The target is the capsid stabilizing protein.

Target sequence: MSNTKILGKNAEYTYKEGEVASGATVYPGMVVEETGTITDGAGEPTPLVQPVSSVEKIGENFRVALTPRSPPHANDADVPIEHEYDAGEHVQYATVYAGRVQNAILADGGVLASSSDANVSYDDALGTNDDGTLQITTAGGSVLCRAREGVDNSTGGGGAGGVDGARIDVEVTA

Starting binder sequence: PTLVERVDAKARRNARNGAFTLQLFLGDPENPADQALYEELLADPRVEILEETIEPATGGERSAAKSASGRYRIVRIRYRV

Structure prediction before any mutation:
Amino acid sequence: MSNTKILGKNAEYTYKEGEVASGATVYPGMVVEETGTITDGAGEPTPLVQPVSSVEKIGENFRVALTPRSPPHANDADVPIEHEYDAGEHVQYATVYAGRVQNAILADGGVLASSSDANVSYDDALGTNDDGTLQITTAGGSVLCRAREGVDNSTGGGGAGGVDGARIDVEVTA
Amino acid sequence: PTLVERVDAKARRNARNGAFTLQLFLGDPENPADQALYEELLADPRVEILEETIEPATGGERSAAKSASGRYRIVRIRYRV
């Protein structure tokens, strides 16, 4: 089993490192936001990072949590896509300006805010949920990305590795 | 808050040289509430529509269940602060 990449081969992005905000938990593939900074004396300010906390957030940059460079477990099973970044842990994330993002996370199929339809179709316009997941965009929302596969998320609990919603490939079209 | 008010709040923190560009999903142009969002944008002199598309609703279920016209309007706007 190889590590699962979040960023597509030709994605245009910048890397950052932040600290997970108090009270937050982040998984790779979540859409995240910066909520402040923290300074530990002699260092440069570090962004505080959490899952995007509002539905249909207007004009939000696509920021996505990445897999850790060095998984924390040294035991027999290393599944970086399932890593849980706990509050206070450093998280690598990328601001993506264009291109493919793999393994983003859909809202749980029972909780799609824009409709009772839990299925996502190729090319659906997607926006933010309030927990770092994506949902089908509703009127008045920003188009954050477009679905690049169809995903049947209708039964809920289709996710893996600490997340409830299914993983999905998307494209940021900036 | 109205759509323009939400755009204004975001633009005040993110504008470069007094302008902010974003893409908005406006829904079904034949739905009066959704069409009112588009008309709100057109009525505001700070808003310039840069691109406008009307796309078929993606997925058959979405078209059948959520959009009477089976189409959606998406715009790219420039907002002057």

All structures and effects on binding described here are computed predictions, not measurements.

## Step 1: F20L/F25L/Y72Q

Binder F20, on strand 1, grazes target G59. F25, on the same strand, rests against target T137, T138 and A139 and pairs its backbone with G140 and G141. Y72, on strand 3, has no lasting contact. What happens when all three aromatics are replaced?

Result: The variant is expected to be a stronger binder and becomes the baseline. L25 keeps the backbone pairing and the contact with target A139, while L20 and Q72 make no lasting contact. Leucine may fit beside the paired strand more easily than a ring, but the contacts show no clear gain, and no single substitution can take the credit.

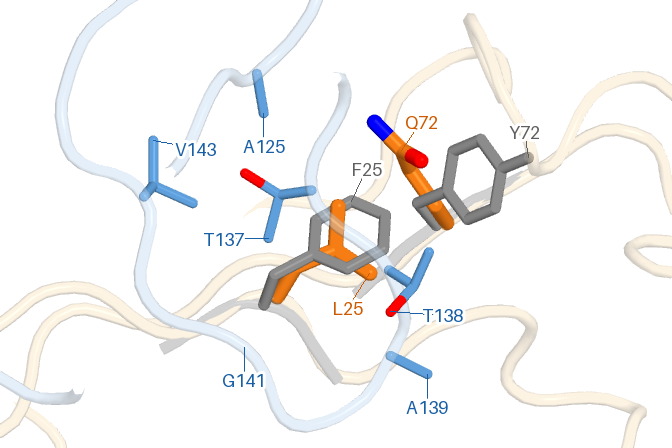
F25L and Y72Q with target T137 to A139, G141 and V143, showing old side chains in gray, new ones in orange and target residues in blue. Only one of the repeated predictions is pictured each time, with dashes for its possible hydrogen bonds; some don't hold up in repeat predictions, and the text doesn't count them.

## Step 2: L22I/I74V

Binder L22, on strand 1, lies against target I58, and I74, on strand 3, brushes target V143 and R146. How do isoleucine and valine fare here?

Result: This pair is also expected to make a stronger binder, and both substitutions are carried forward. I22 lightly touches target I58 and G59, and V74 keeps its predecessor's faint contacts. Elsewhere, binder K10 regains a salt bridge to target E60 that was lost in step 1. Both new residues are beta-branched and might steady the binder's sheet, though their effects cannot be separated.

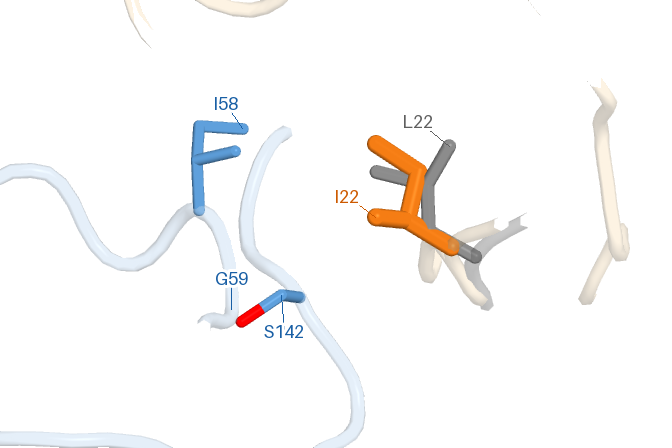
L22I with target I58, G59 and S142.

## Step 3: V74E

Binder V74 just reaches target V143 and R146. What does a negative charge do next to that arginine?

Result: A much weaker binder is expected, so V74 stays. E74 does form a salt bridge with target R146, but the binder shifts position and its E55 loses its own bridge to that arginine. The new carboxylate probably competes with the existing one, and it may sit poorly beside the nonpolar target V143.

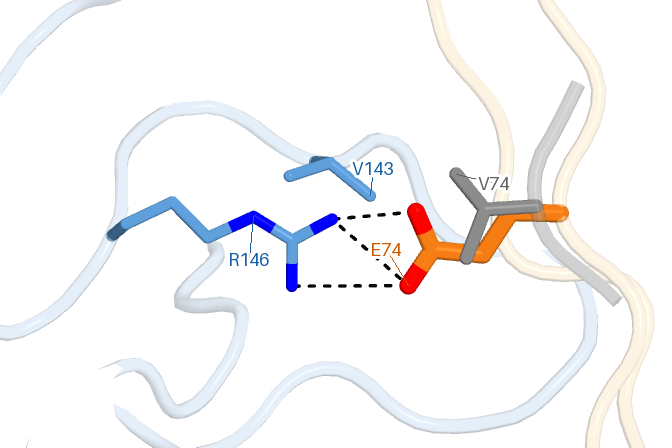
V74E with target V143 and R146.

## Step 4: K10N

Binder K10, on helix 1, leans on target I58 and forms a salt bridge with E60. What comes of exchanging it for a short, neutral amide?

Result: The design is expected to be a stronger binder, and N10 enters the baseline. It hydrogen bonds to the backbone of target I58 and sits against G59. Along the helix, binder V7 now meets target I58, and binder N14 hydrogen bonds to target E60 and the G59 backbone. The shorter side chain likely lets the helix settle against this loop, outweighing the lost salt bridge.

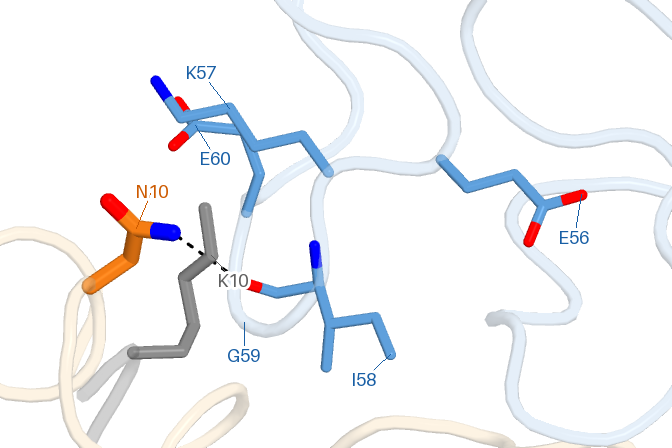
K10N with target residues E56 to E60.

## Step 5: S63A

Binder S63 sits in a loop with no lasting target contact. Does its hydroxyl matter?

Result: Predicted binding is essentially unchanged, and the baseline stands. A63 makes no contact either. Nearby, binder E61 loses a hydrogen bond to the target A139 backbone and binder R62 loses its salt bridge to target D124, which suggests that these links contribute little.

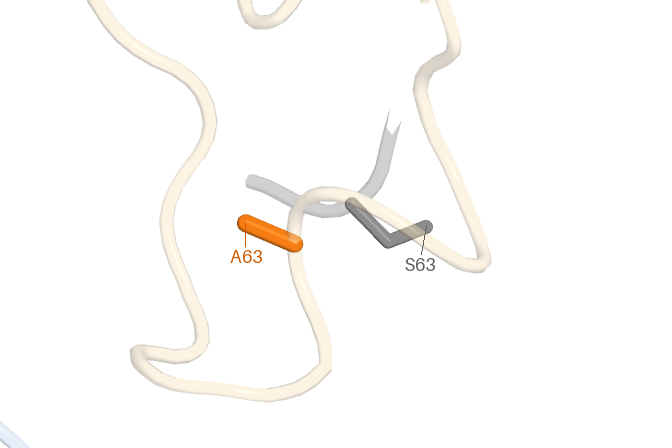
S63A, with no target residue near enough to draw.

## Step 6: L42E

Binder L42, on helix 2, lies away from the interface. What is the effect of making it acidic?

Result: The variant is expected to bind about as well as the baseline and is not kept. E42 also stays clear of the target, probably explaining the indifference. Binder L37 loses its contact with target A139 at no apparent cost.

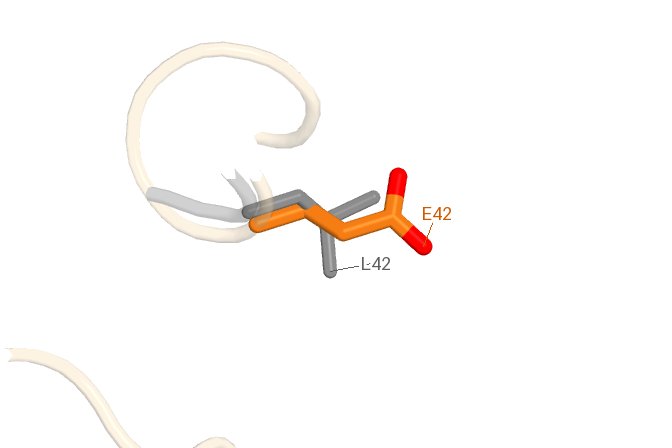
L42E, with no target residue within drawing range.

## Step 7: R76S

Binder R76, on strand 3, hydrogen bonds to the backbone of target A174, the last residue of the chain. What follows if serine takes its place?

Result: No real change in binding is expected, and R76 remains. S76 does not reach the target, and binder Q23 loses a hydrogen bond to the target T173 backbone. Such bonds at a chain end may be too exposed to add much.

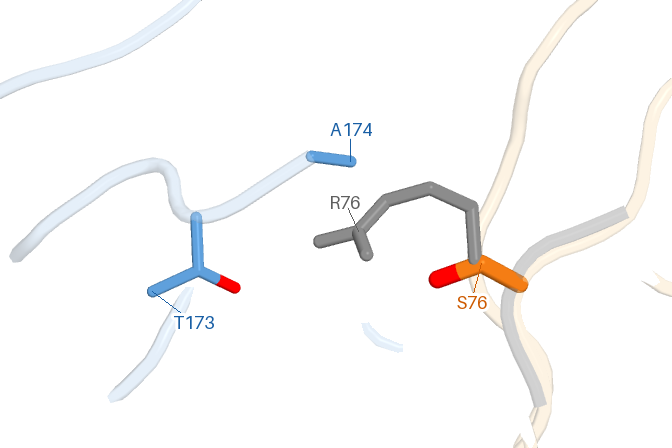
R76S with target T173 and A174.

## Step 8: R62N

Binder R62, in a loop, forms a salt bridge with target D124. How does asparagine compare?

Result: The two are expected to bind similarly, so the baseline is retained. N62 touches and hydrogen bonds to target S116, while binder K66 gains a salt bridge to target D117. The loop appears able to trade one set of polar partners for another.

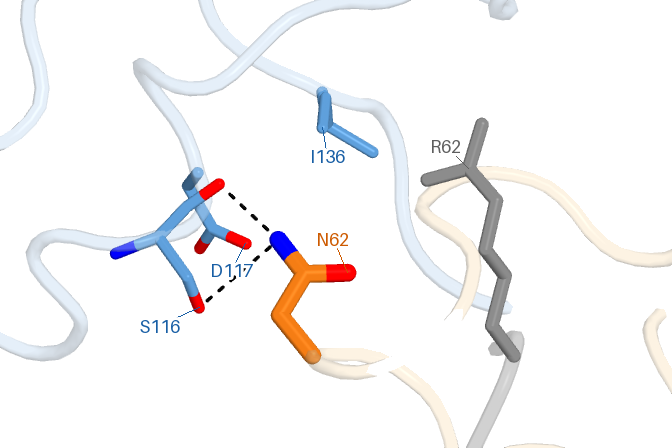
R62N with target S116, D117 and I136, the old binder laid onto the new pose.

## Step 9: L3M/R6Y/L25W

On helix 1, binder L3 skims target I58 and G140, and R6 lies on I58 while hydrogen bonding to the backbones of target E56 and G140. Binder L25 contacts target T137 and A139 and pairs with G140 and G141. What do methionine and two aromatics do here?

Result: The variant is expected to be a far weaker binder and is dropped. It cannot be placed reliably on the target, so its contacts are unknown. Tryptophan may crowd the strand pairing, and tyrosine may be unable to reproduce the arginine's hydrogen bonds, but any of the three could be responsible.

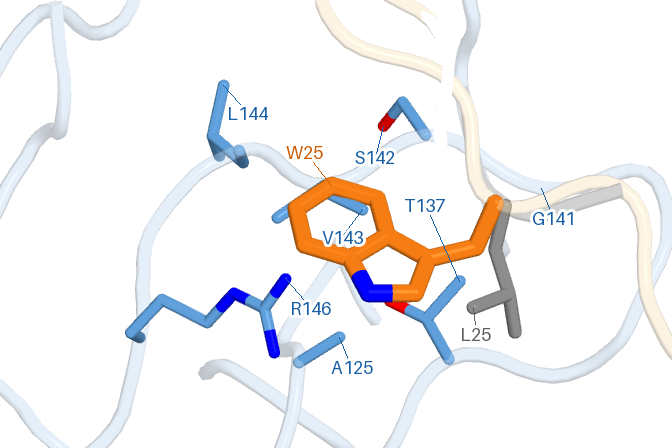
L25W with target T137 and G141 to L144, the variant laid onto the earlier design's pose.

## Step 10: N14L/V74M

Binder N14, on helix 1, nestles against target G59, E60 and N61, hydrogen bonding with them and with R63. Binder V74 grazes target V143 and R146. How does the interface respond to greater hydrophobicity at both sites?

Result: A weaker binder is expected, and neither substitution is adopted. M74 lies against target V143, but L14 retains only a contact with G59, and binder N10 loses its bond to the target I58 backbone. Leucine's side chain cannot hydrogen bond, making position 14 the likelier cause, although M74 may contribute.

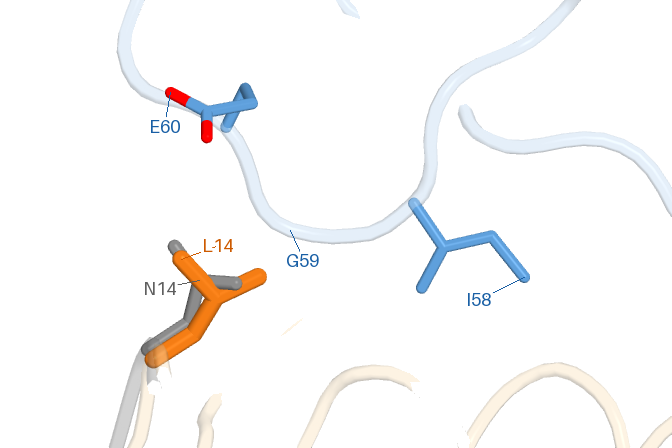
N14L with target I58, G59 and E60, the old binder laid onto the new pose.

## Step 11: G27E

Binder G27, on strand 1, is in faint contact with target A139. What does adding an acidic side chain do?

Result: This design is expected to be a weaker binder, so glycine stays. E27 rests on target A139, while binder L37 and E61 lose their contacts with it. Those contacts have lapsed harmlessly before, so the cost more likely comes from placing a charge against a nonpolar residue or losing glycine's backbone freedom.

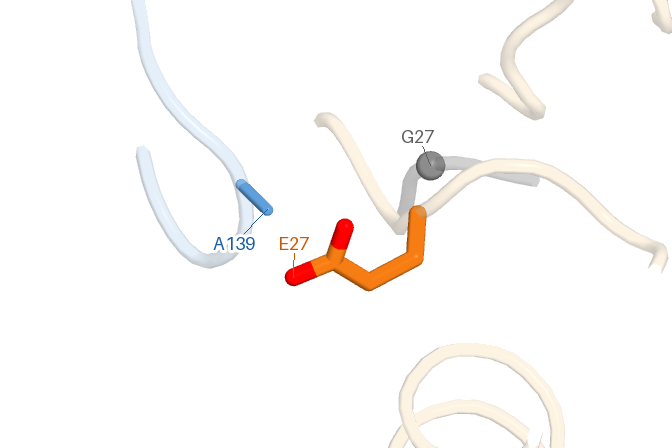
G27E with target A139.

## Step 12: E51A/S63A

Neither binder E51, on strand 2, nor S63, in the loop, holds a contact with the target. What if both become alanine?

Result: Binding is expected to stay about level, and the baseline is unchanged. Neither alanine engages the target. Binder R62 moves from target D124 to D117, again suggesting that this loop has interchangeable partners.

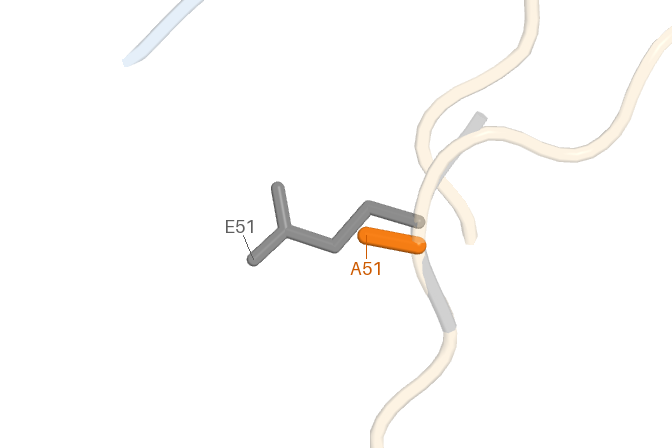
E51A, with no target residue close enough to show.

## Step 13: N10S/L25M

Binder N10 hydrogen bonds to the target I58 backbone and touches G59. Binder L25 lies against target T137 and A139, pairing with G140 and G141. How do serine and methionine perform in these roles?

Result: The variant is expected to be neither a stronger nor a weaker binder, and it is not carried forward. S10 preserves the bond to target I58. M25 preserves the strand pairing and contacts target T137, T138 and V143. Each probably does much the same job as its predecessor, though opposing effects could be cancelling.

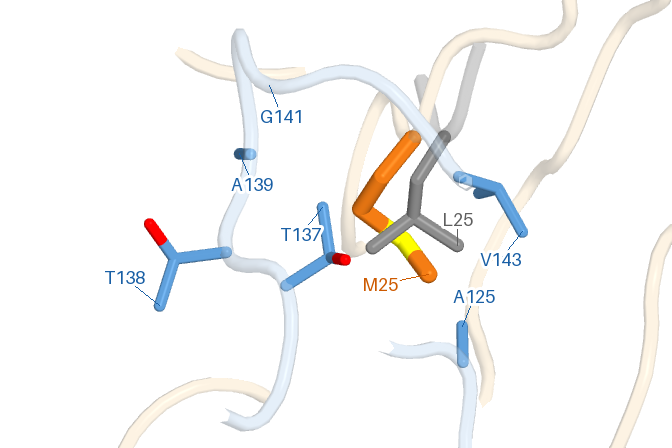
L25M with target T137 to A139, G141 and V143.

## Step 14: E55K/E61A

Binder E55, on strand 2, forms a salt bridge with target R146. Binder E61, in the loop, hydrogen bonds to the target A139 backbone. What happens when one charge is reversed and the other removed?

Result: The expectation is a much weaker binder, and both glutamates stay. K55 bridges to target D123 but brings a positive charge close to R146. A61 makes a backbone hydrogen bond to target S116, and binder N14 loses hold of target E60. Since E61's bond was dispensable in earlier steps, repulsion at position 55 is the more plausible cause, though it is not isolated.

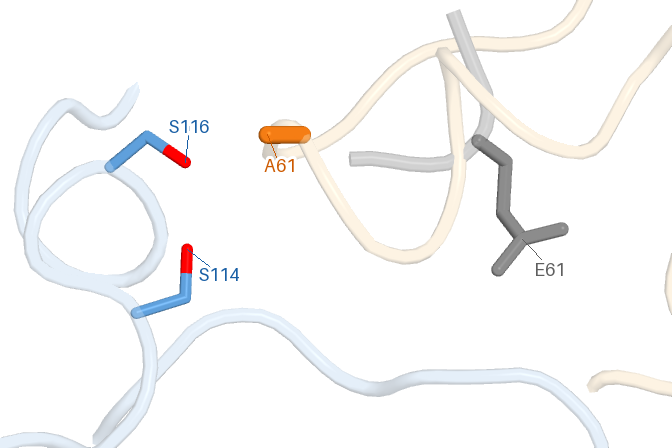
E61A with target S114 and S116, the old binder laid onto the new pose.

## Step 15: L20M/D34F/L37I

Binder L20, on strand 1, now rests on target G59. On helix 2, binder D34 brushes target A139 and L37 lies against it. What does this set of nonpolar replacements do?

Result: The combination is expected to give a weaker binder and is set aside. F34 meets target A139, but M20 and I37 have no lasting contact, and binder N14 loses hydrogen bonds to target E60 and N61. A looser hold on that loop may explain the decline, but it cannot be assigned to one substitution.

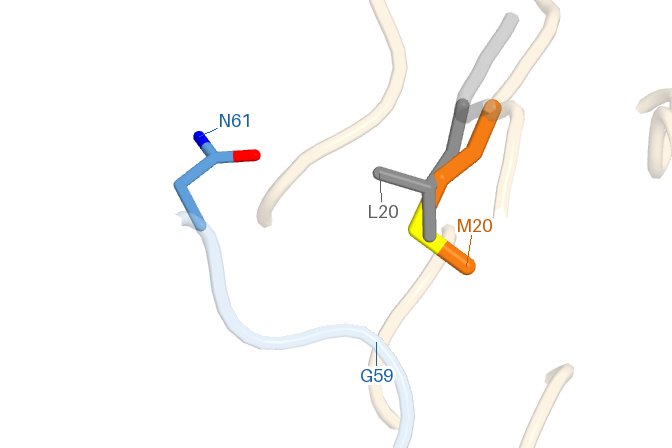
L20M with target G59 and N61.

## Step 16: L24E

Binder L24, on strand 1, sits against target I58. How does glutamate fare in its place?

Result: It is expected to make a far weaker binder, and L24 is retained. No reliable bound arrangement emerges. Glutamate probably removes a hydrophobic contact and buries an unpaired charge beside target I58, and it may also disturb the binder's fold.

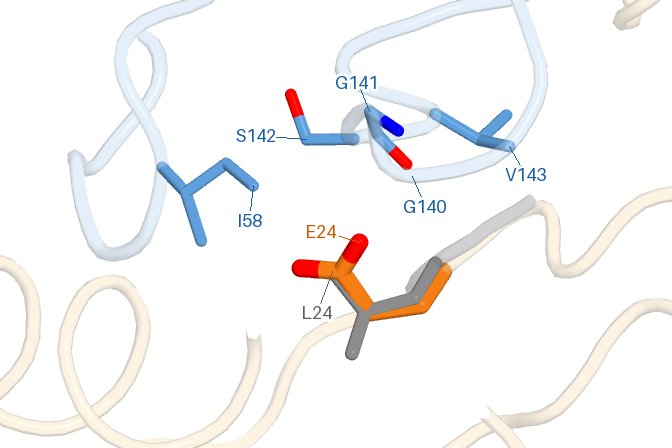
L24E with target I58 and G140 to V143, the variant laid onto the earlier design's pose.

## What the predictions favor

The best design is the baseline from step 4, carrying K10N/F20L/L22I/F25L/Y72Q/I74V. It is expected to be a much stronger binder than the start, and its interface is predicted with confidence.

Final sequence: PTLVERVDANARRNARNGALTIQLLLGDPENPADQALYEELLADPRVEILEETIEPATGGERSAAKSASGRQRVVRIRYRV

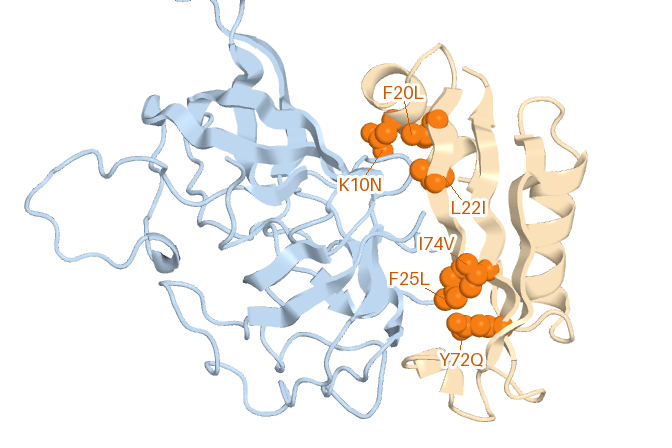
The final complex, with the target in pale blue, the binder in pale orange and side chains that differ from the start as orange spheres.

The predictions favor holding two parts of the target. The first is the stretch from G140 to V143, which pairs with the backbone of binder Q23 and L25. Position 25 suits leucine and appears to accept methionine, while tryptophan is suspect. Position 27 prefers glycine to glutamate.

The second is the target loop from E56 to N61. Its I58 calls for nonpolar company, especially binder L24, joined by V7 and the stem of R6, while binder L20 and I22 cover target G59. The loop's polar groups favor short hydrogen-bonding side chains: asparagine or perhaps serine at binder position 10, and asparagine at 14.

Beside these, target R146 is best served by binder E55, with a small nonpolar residue at 74. Binder positions 42, 51, 62, 63 and 76 tolerate the replacements tried. The predictions argue against acids at binder positions 24, 27 and 74 and, less directly, against a positive charge at 55 or a hydrophobic residue at 14.